Editing a nanobody against Thermotoga maritima glucokinase

Target, glucokinase: MPKLKLIGVDLGGTTFSVGLVSEDGKILKKVTRDTLVENGKEDVIRRIAETILEVSDGEEAPYVGIGSPGSIDRENGIVRFSPNFPDWHNVPLTDELAKRTGKKVFLENDANAFVLGEKWFGAGRGHDHIVALTLGTGIGGGVVTHGYLLTGRDGIGAELGHVVVEPNGPMCNCGTRGCLEAVASATAIRRFLREGYKKYHSSLVYKLAGSPEKADAKHLFDAARQGDRFALMIRDRVVDALARAVAGYIHIFNPEIVIIGGGISRAGEILFGPLREKVVDYIMPSFVGTYEVVASPLVEDAGILGAASIIKERIGG

Starting binder, a nanobody: EVQLVESGGGLVQPGGSLRLSCAASGFTFSEYAMYWVRQAPGKGLEWVSEISGSGGDTKYPDSVKGRFTISRDNAKNTLYLQMNSLRPEDTAVYYCARDYSYGEWGYDVRGQGTLVTVSS

Structure prediction before any mutation:
């Protein structure tokens, strides 16, 4: 009997990707397309369906997991709304894809899919108490407790990126001030670098980037590894914000492991070393030694593997 | 300015071989993971291979594993794809791509690509 393959759909506002995934989490095929949100929801859904069929041609893959930004009704497979898809209001995404593909489709929020991907395929394997953050353009989070995804009363729980870490800090896109996302995201870093140019224009960050408009987190961490003082100042602010948030998650959830993914996690030990040290400054002594803080091993593949893991979560256990 | 220039495509018979090259400039090449992706008419951008910045870690989809080999020469800022045992379904325009900057997902495709046609 051929083993069943999993289909993961990583739906984004700019691009979407569809992957064919083995039961043990290997990407066997991956196809990416522009989302083209401006063409309307019917066009987006049609192109996702076509790509699912393209990726799974000739394969035993009856199930699809899809991670979507925004507010979702996971039981009914509905995207209630998303900032990435302004015209989407209560879209019955799983039913529409099922009709076009003949497959059983499961839907989850993209940040929750990330923690599921870690649970089934990543650093969360073998753990029942997991906190995961993805540090990208924004900051998403997810929590597994007692082996189950934490969703909250209305299915919108675990908004880990919106804990307040700097009460008088930068405005966050959510409408409040000082959220972790407003300090530690790739977007926040770009803003700090753009704003800092007037005072710190001689920093190595700007030499590596070629201009303040092109400066981003990679340039920040490359400069920080070389001892650039402005880069280290920004790195330290990001580390402090993350440490405050992570300490809070440790106190609330008592996790076995805290997993940090997304593009910023590529920074490696210039980020993770100071972060592990700083977390200790913010936790009660009883929590020392009860957790690990690690980079996600899934990085680029996390979106597709997270989406595929929805299938494992919903069907298998 | 970031530039990626693909070359080495052409017409080849089934079972044949080609070696693609990608000349990179405008960024510190060794600091980026690199990809080969391909696109047939009317299809999406299909992932073909990945190599770490150092060159020490490579990944392939099942469709090309054992037939294609990605490599890089960081001293020459050049990425390669050795394609063996080519099949008609490998016909596509091949692009090299680097990672996007931190915090984004996707392939940073900059070049025109190089056409590979596998046909009798």
């Amino acid at each position: 009997m051929p083993k069943l393959k999993l289909i993961g759909v990583d739906l984004g506002g700019t691009t979407f990707s569809v992957g064919l995934v083995s039961e043990d989490g290997k990407i066997l095929k991956k196809v990416t397309r522009d989302t083209l949100v401006e063409n309307g929801k019917e066009d987006v859904i049609r192109r996702i369906a076509e790509t699912i069929l393209e990726v799974s041609d000739g394969e035993e893959a009856p199930y699809v997991g899809i991670g979507s930004p925004g507010s979702i009704d996971r039981e009914n497979g509905i995207v209630r709304f998303s900032p990435n898809f302004p015209d989407w209001h209560n879209v019955p995404l799983t039913d529409e894809l099922a009709k076009r593909t003949g497959k059983k489709v499961f839907l989850e929020n993209d940040a929750n899919a990330f923690v599921l991907g870690e649970k089934w395929f990543g650093a969360g394997r073998g753990h029942d108490h997991i906190v995961a953050l993805t540090l990208g353009t924004g900051i998403g989070g997810g929590v597994v407790t007692h082996g189950y995804l934490l969703t909250g009363r209305d299915g919108i729980g675990a908004e880990l990126g919106h804990v307040v870490v700097e009460p008088n800090g930068p405005m966050c896109n959510c409408g409040t001030r000082g959220c972790l996302e407003a300090v530690a995201s790739a977007t926040a870093i770009r803003r700090f670098l753009r704003e800092g140019y007037k005072k710190y224009h001689s920093s190595l960050v700007y030499k590596l980037a070629g201009s303040p408009e092109k400066a981003d987190a990679k340039h920040l961490f490359d400069a920080a590894r070389q001892g650039d003082r402005f880069a280290l100042m920004i790195r330290d602010r990001v580390v402090d914000a993350l440490a405050r948030a992570v300490a809070g998650y440790i106190h609330i959830f008592n996790p076995e492991i805290v997993i940090i993914g997304g593009g910023i996690s590529r920074a490696g030990e210039i980020l993770f070393g100071p972060l592990r040290e700083k977390v200790v400054d913010y936790i009660m002594p009883s929590f020392v030694g009860t957790y690990e803080v690690v980079a996600s091993p899934l990085v680029e593949d996390a979106g597709i593997l997270g989406a595929a893991s929805i299938i494992k979560e919903r069907i298998g256990g | 300015e970031v530039q990626l220039v693909e070359s080495g495509g052409g017409l080849v018979q089934p079972g044949g071989s080609l070696r693609l090259s990608c000349a990179a400039s405008g960024f510190t090449f060794s600091e980026y993971a690199m990809y080969w992706v391909r696109q047939a008419p009317g299809k999406g951008l299909e992932w073909v291979s990945e190599i770490s910045g150092s060159g020490g870690d490579t990944k392939y989809p099942d469709s090309v594993k054992g037939r294609f080999t990605i490599s890089r020469d960081n001293a020459k800022n050049t990425l390669y794809l050795q394609m063996n045992s080519l099949r008609p379904e490998d016909t596509a325009v091949y692009y090299c791509a680097r990672d996007y900057s931190y915090g984004e997902w996707g392939y940073d495709v900059r070049g025109q690509g190089t056409l590979v046609t596998v046909s009798s």

The site included a strand of the target from Leu28 to Arg33, a loop bearing Thr137, helical segments around Phe221 and Arg266, and the acidic pair Glu300 and Asp301. Residues are numbered sequentially along each chain, not by an antibody scheme. All structures and effects on binding were computed, and none was tested experimentally.

1. The thing to know about K59Y+S101T+G106P is that it weakened the predicted interaction relative to the starting design. It removed a positive charge from CDR2 and put a branched side chain and a rigid proline into CDR3. Neither design could be placed reliably on the target, so contacts could not explain the difference.

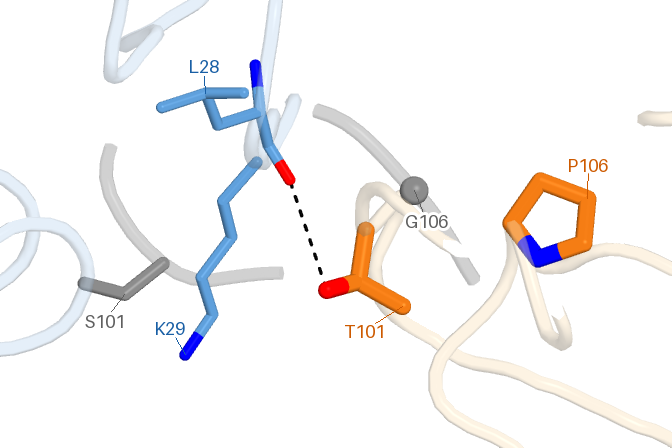
S101T+G106P near target Leu28 and Lys29, with the old binder laid onto the new pose; old side chains are gray, new ones orange and target residues blue. In every panel, a dashed line is a polar contact in that particular model; some don't hold up in repeat predictions, and the text doesn't count them.

2. When introduced into the starting binder, G103N impaired predicted binding. A neutral amide replaced a flexible CDR3 glycine, but the binding mode stayed uncertain and offered no explanation. The start remained the running best.

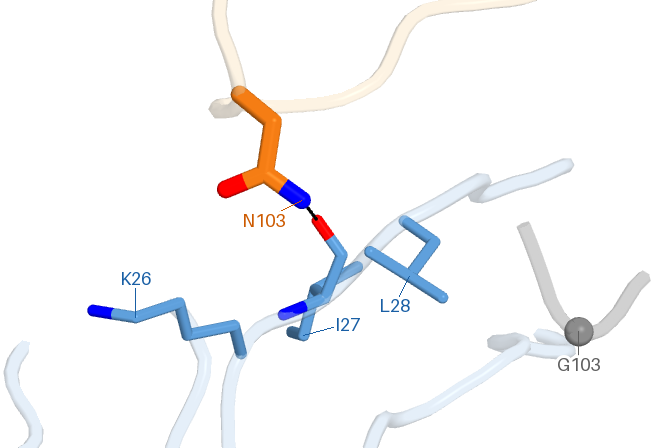
G103N near target Lys26, Ile27 and Leu28, with the old binder laid onto the new pose.

3. Following G103D, predicted binding was greatly enhanced, and this mutant became the running best. The binder now had a defined pose, in which its Asp103 made backbone hydrogen bonds to target Thr137, rested against Ala186 and Arg190, and formed a salt bridge with that arginine. Since the similarly sized asparagine had not helped, the negative charge was probably what mattered.

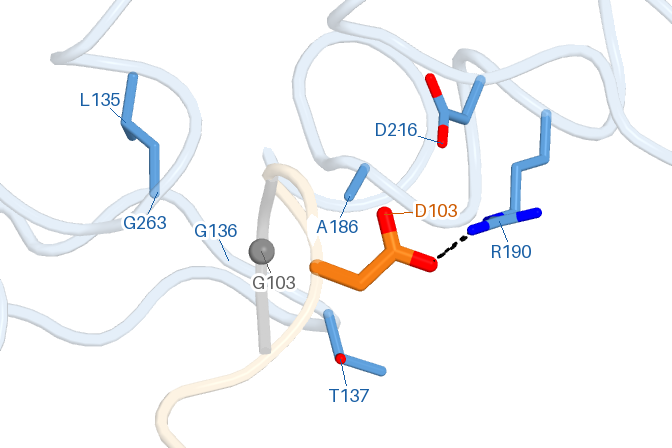
G103D with target Thr137, Ala186 and Arg190.

4. With Y100W+D103G+W105Y, the modeled association deteriorated sharply. In the running best, binder Tyr100 had hydrogen-bonded through its backbone to target Arg266, and binder Trp105 had lain against target Gly262, Val299 and Glu300. The mutant had no dependable pose. Losing Asp103 was a plausible cause, although the two aromatic swaps could not be judged separately.

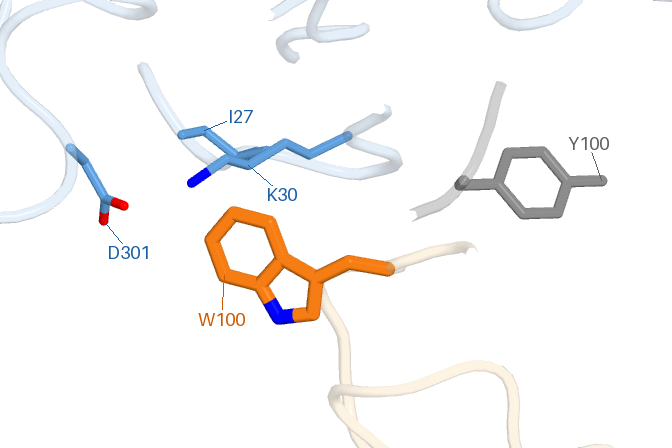
Y100W near target Ile27, Lys30 and Asp301, with the old binder laid onto the new pose.

5. The thing to know about K59Y+D103G+G106S is that it greatly weakened the predicted interaction. It removed two salt bridges, from binder Lys59 to target Asp301 and from binder Asp103 to target Arg190, whereas binder Gly106 had made no lasting contact. The pose again became uncertain, suggesting that one or both charge pairs had helped to fix it.

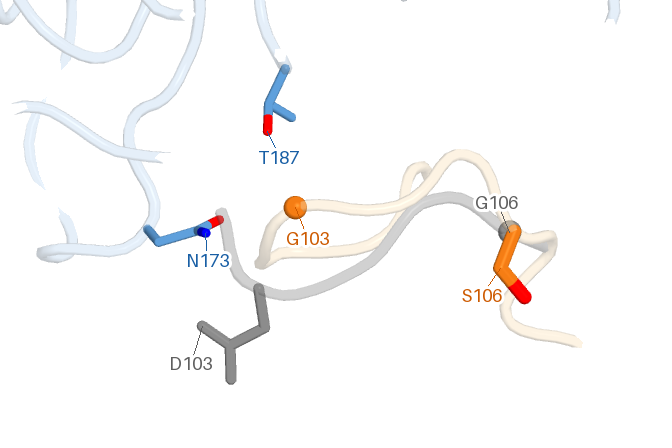
D103G+G106S near target Asn173 and Thr187, with the old binder laid onto the new pose.

6. When introduced into the running best, Y102W+D103G impaired predicted binding, though a defined pose survived. Binder Trp102 sat where the tyrosine had, among target Ala217, Lys218, Phe221, Gly263, Arg266 and Ala267, but missed Ile264. Binder Gly103 kept the backbone bonds to target Thr137 and lost the contacts with Ala186 and Arg190. The start also had Gly103 and differed only at 102, so the broader ring appeared to steady the pose without making up for the aspartate.

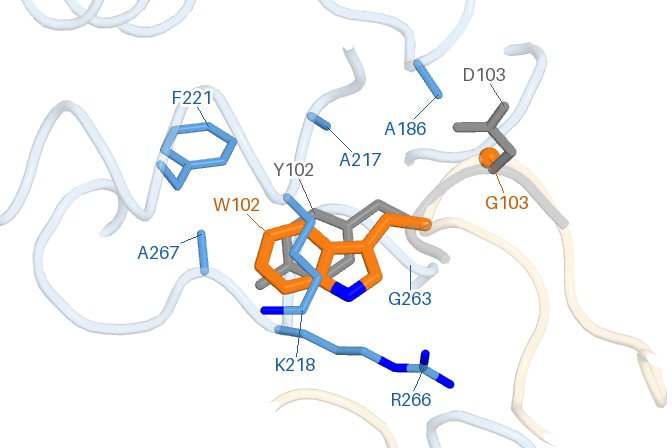
Y102W+D103G with target Ala186, Lys218, Phe221 and Arg266.

7. Following G53D+Y100P+Y102W+D103G+E104D, predicted binding was enhanced, and all five edits entered the running best. Binder Trp102 occupied the same patch and added a backbone hydrogen bond to target Gly263. Binder Asp104 hydrogen-bonded to target Thr137, which the longer glutamate had only grazed. Binder Pro100 merely brushed target Arg266, and binder Asp53 made no lasting contact. Comparison with mutant 6 placed the gain among positions 53, 100 and 104; the new Thr137 bond and a loop stiffened by proline were both plausible contributors.

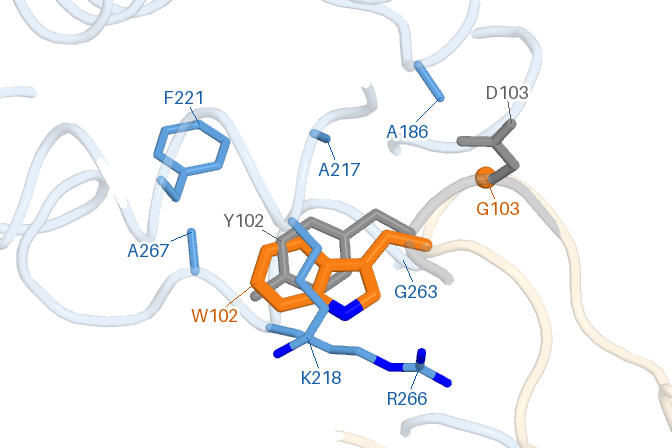
Y102W+D103G with target Ala217, Phe221, Gly263 and Arg266.

8. With D99Q+W102Y+G103Y, the modeled association deteriorated markedly. Binder Gln99 still touched target Arg266 but lacked the charge for the salt bridge that aspartate had made. Binder Tyr102 kept the tryptophan's neighbors, while Tyr103 reached target Ala186, Arg190, Asp216 and Ala217. These added contacts did not rescue the mutant. The lost charge, the smaller ring at 102 or the bulk at 103 could each have been responsible.

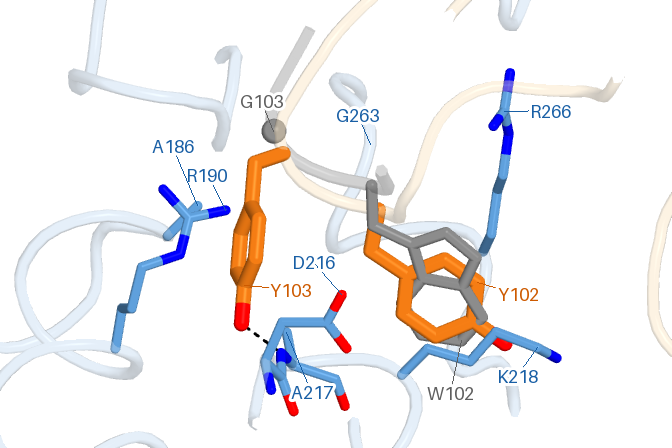
W102Y+G103Y with target Arg190, Asp216, Ala217 and Gly263.

9. The thing to know about E50R+W102Q+D104Q is that it severely weakened the predicted interaction, leaving no reliable pose. Binder Glu50 had sat near the like-charged target Glu300, so arginine was chemically reasonable there. However, glutamines replaced both the ring lying against target Phe221 and the aspartate bonded to target Thr137, and those losses may have outweighed any benefit.

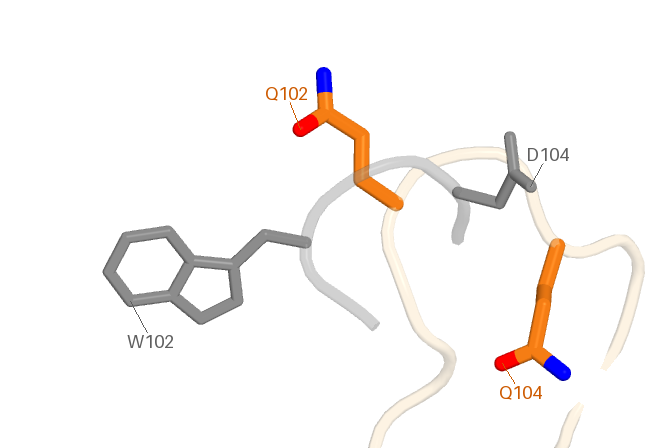
W102Q+D104Q, with the old binder laid onto the new pose and no target residue near enough to draw.

10. When introduced into the running best, E50R+D53G+D99E+W105Y improved predicted binding, and all four edits were carried forward. Binder Arg50 turned the likely repulsion from target Glu300 into a salt bridge, despite lying near target Arg266. Binder Glu99 preserved the bridge to Arg266, and position 53 still had no steady partner. Where binder Trp105 had touched Glu300, Tyr105 also met target Gly262, Gly263 and Val299 and hydrogen-bonded to Arg266. Better charge matching and a snugger ring were likely contributors, though neither was isolated.

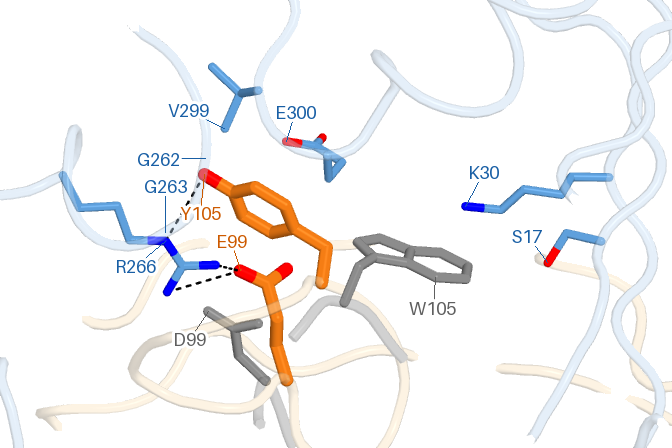
W105Y+D99E with target Gly262, Arg266, Val299 and Glu300.

11. Following D104T, predicted binding was greatly reduced. Binder Thr104 scarcely reached target Thr137, and the aspartate's hydrogen bond disappeared. New bonds elsewhere, including one from binder Ser101 to target Asp216, did not compensate. Together with glutamate's poor contact earlier, this single edit suggested that a short carboxylate suited the Thr137 loop.

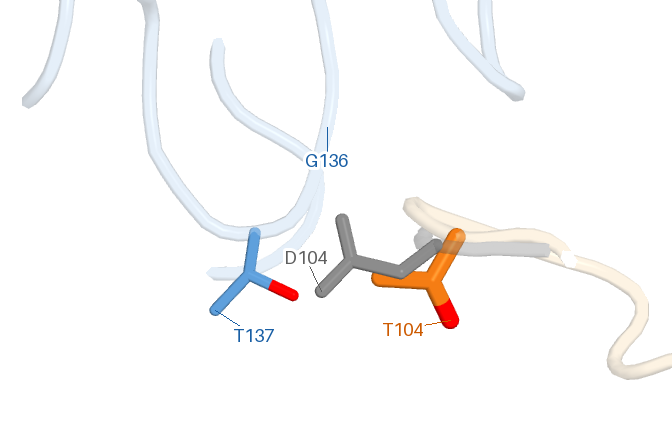
D104T with target Gly136 and Thr137.

12. With S101Q, the modeled association deteriorated. Binder Gln101 kept the backbone hydrogen bond to target Arg266 but lost serine's packing against target Lys218. Binder Tyr105 also lost its hydrogen bond to Arg266, and Gly103 its backbone bond to target Gly263, so the longer side chain probably disturbed how the loop was seated.

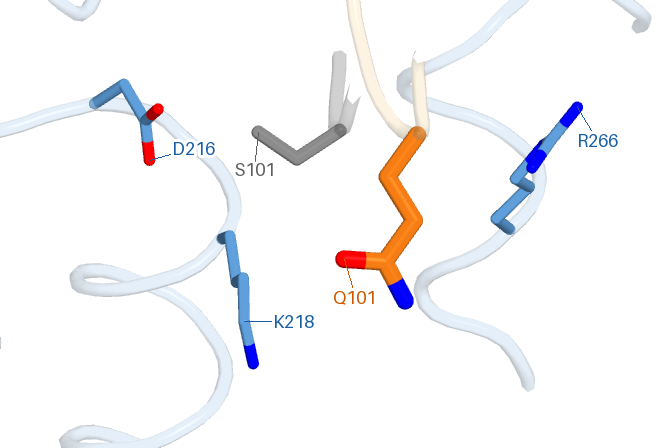
S101Q with target Asp216, Lys218 and Arg266.

13. The thing to know about R50E+G53D+D57K is that it strongly weakened the predicted interaction. Binder Glu50 again put a negative charge beside target Glu300, which lost its salt bridges to both Arg50 and Lys59 of the binder. Binder positions 53 and 57 had no steady contacts before or after, making the charge reversal at 50 the likeliest cause.

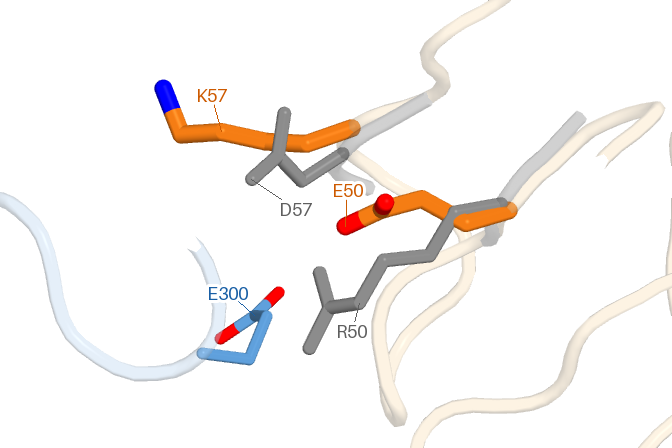
R50E+D57K with target Glu300.

14. When introduced into the running best, G53D+D57S had essentially no effect on predicted binding and was not kept. Neither CDR2 position engaged the target consistently in either form. This made G53D an unlikely explanation for the drop in mutant 13.

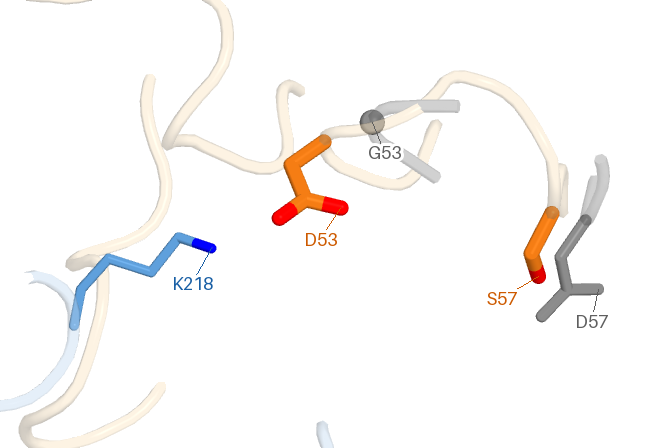
G53D+D57S with target Lys218.

The best design overall was mutant 10: EVQLVESGGGLVQPGGSLRLSCAASGFTFSEYAMYWVRQAPGKGLEWVSRISGSGGDTKYPDSVKGRFTISRDNAKNTLYLQMNSLRPEDTAVYYCAREPSWGDYGYDVRGQGTLVTVSS

It differed from the start by E50R+D99E+Y100P+Y102W+E104D+W105Y and was predicted to bind far better, with a confidently modeled interface.

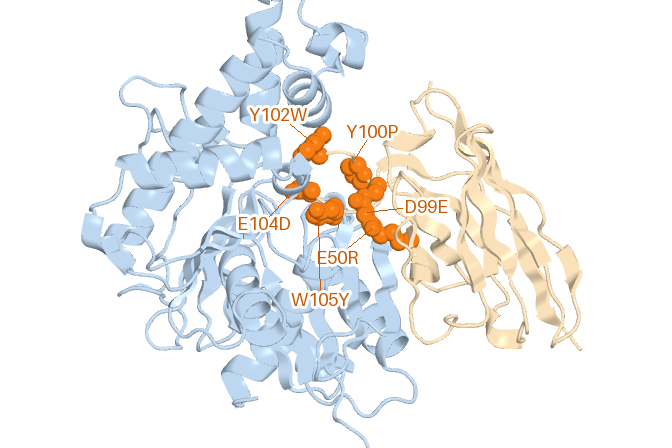
The final complex, with the target pale blue, the binder pale orange and side chains that differ from the start as orange spheres.

The predictions favored an interface built around the binder's CDR3: a large aromatic at 102 against the target's Phe221 patch, aspartate at 104 for target Thr137, and an acid at 99 with tyrosine at 105 around target Arg266. A small serine suited 101. Aspartate at 103 helped the starting loop by pairing with target Arg190, but glycine served in the remodeled one. In CDR2, positive side chains at 50 and 59 complemented target Glu300 and Asp301, while 53 and 57 tolerated change. The binder's unedited framework residues Leu45 and Trp47 paired their backbones with target Thr32 and Lys30. The predictions argued against threonine at 104 and glutamine at 101 and, less directly because those edits came in groups, against an acid at 50, a neutral residue at 99 or losing the ring at 102.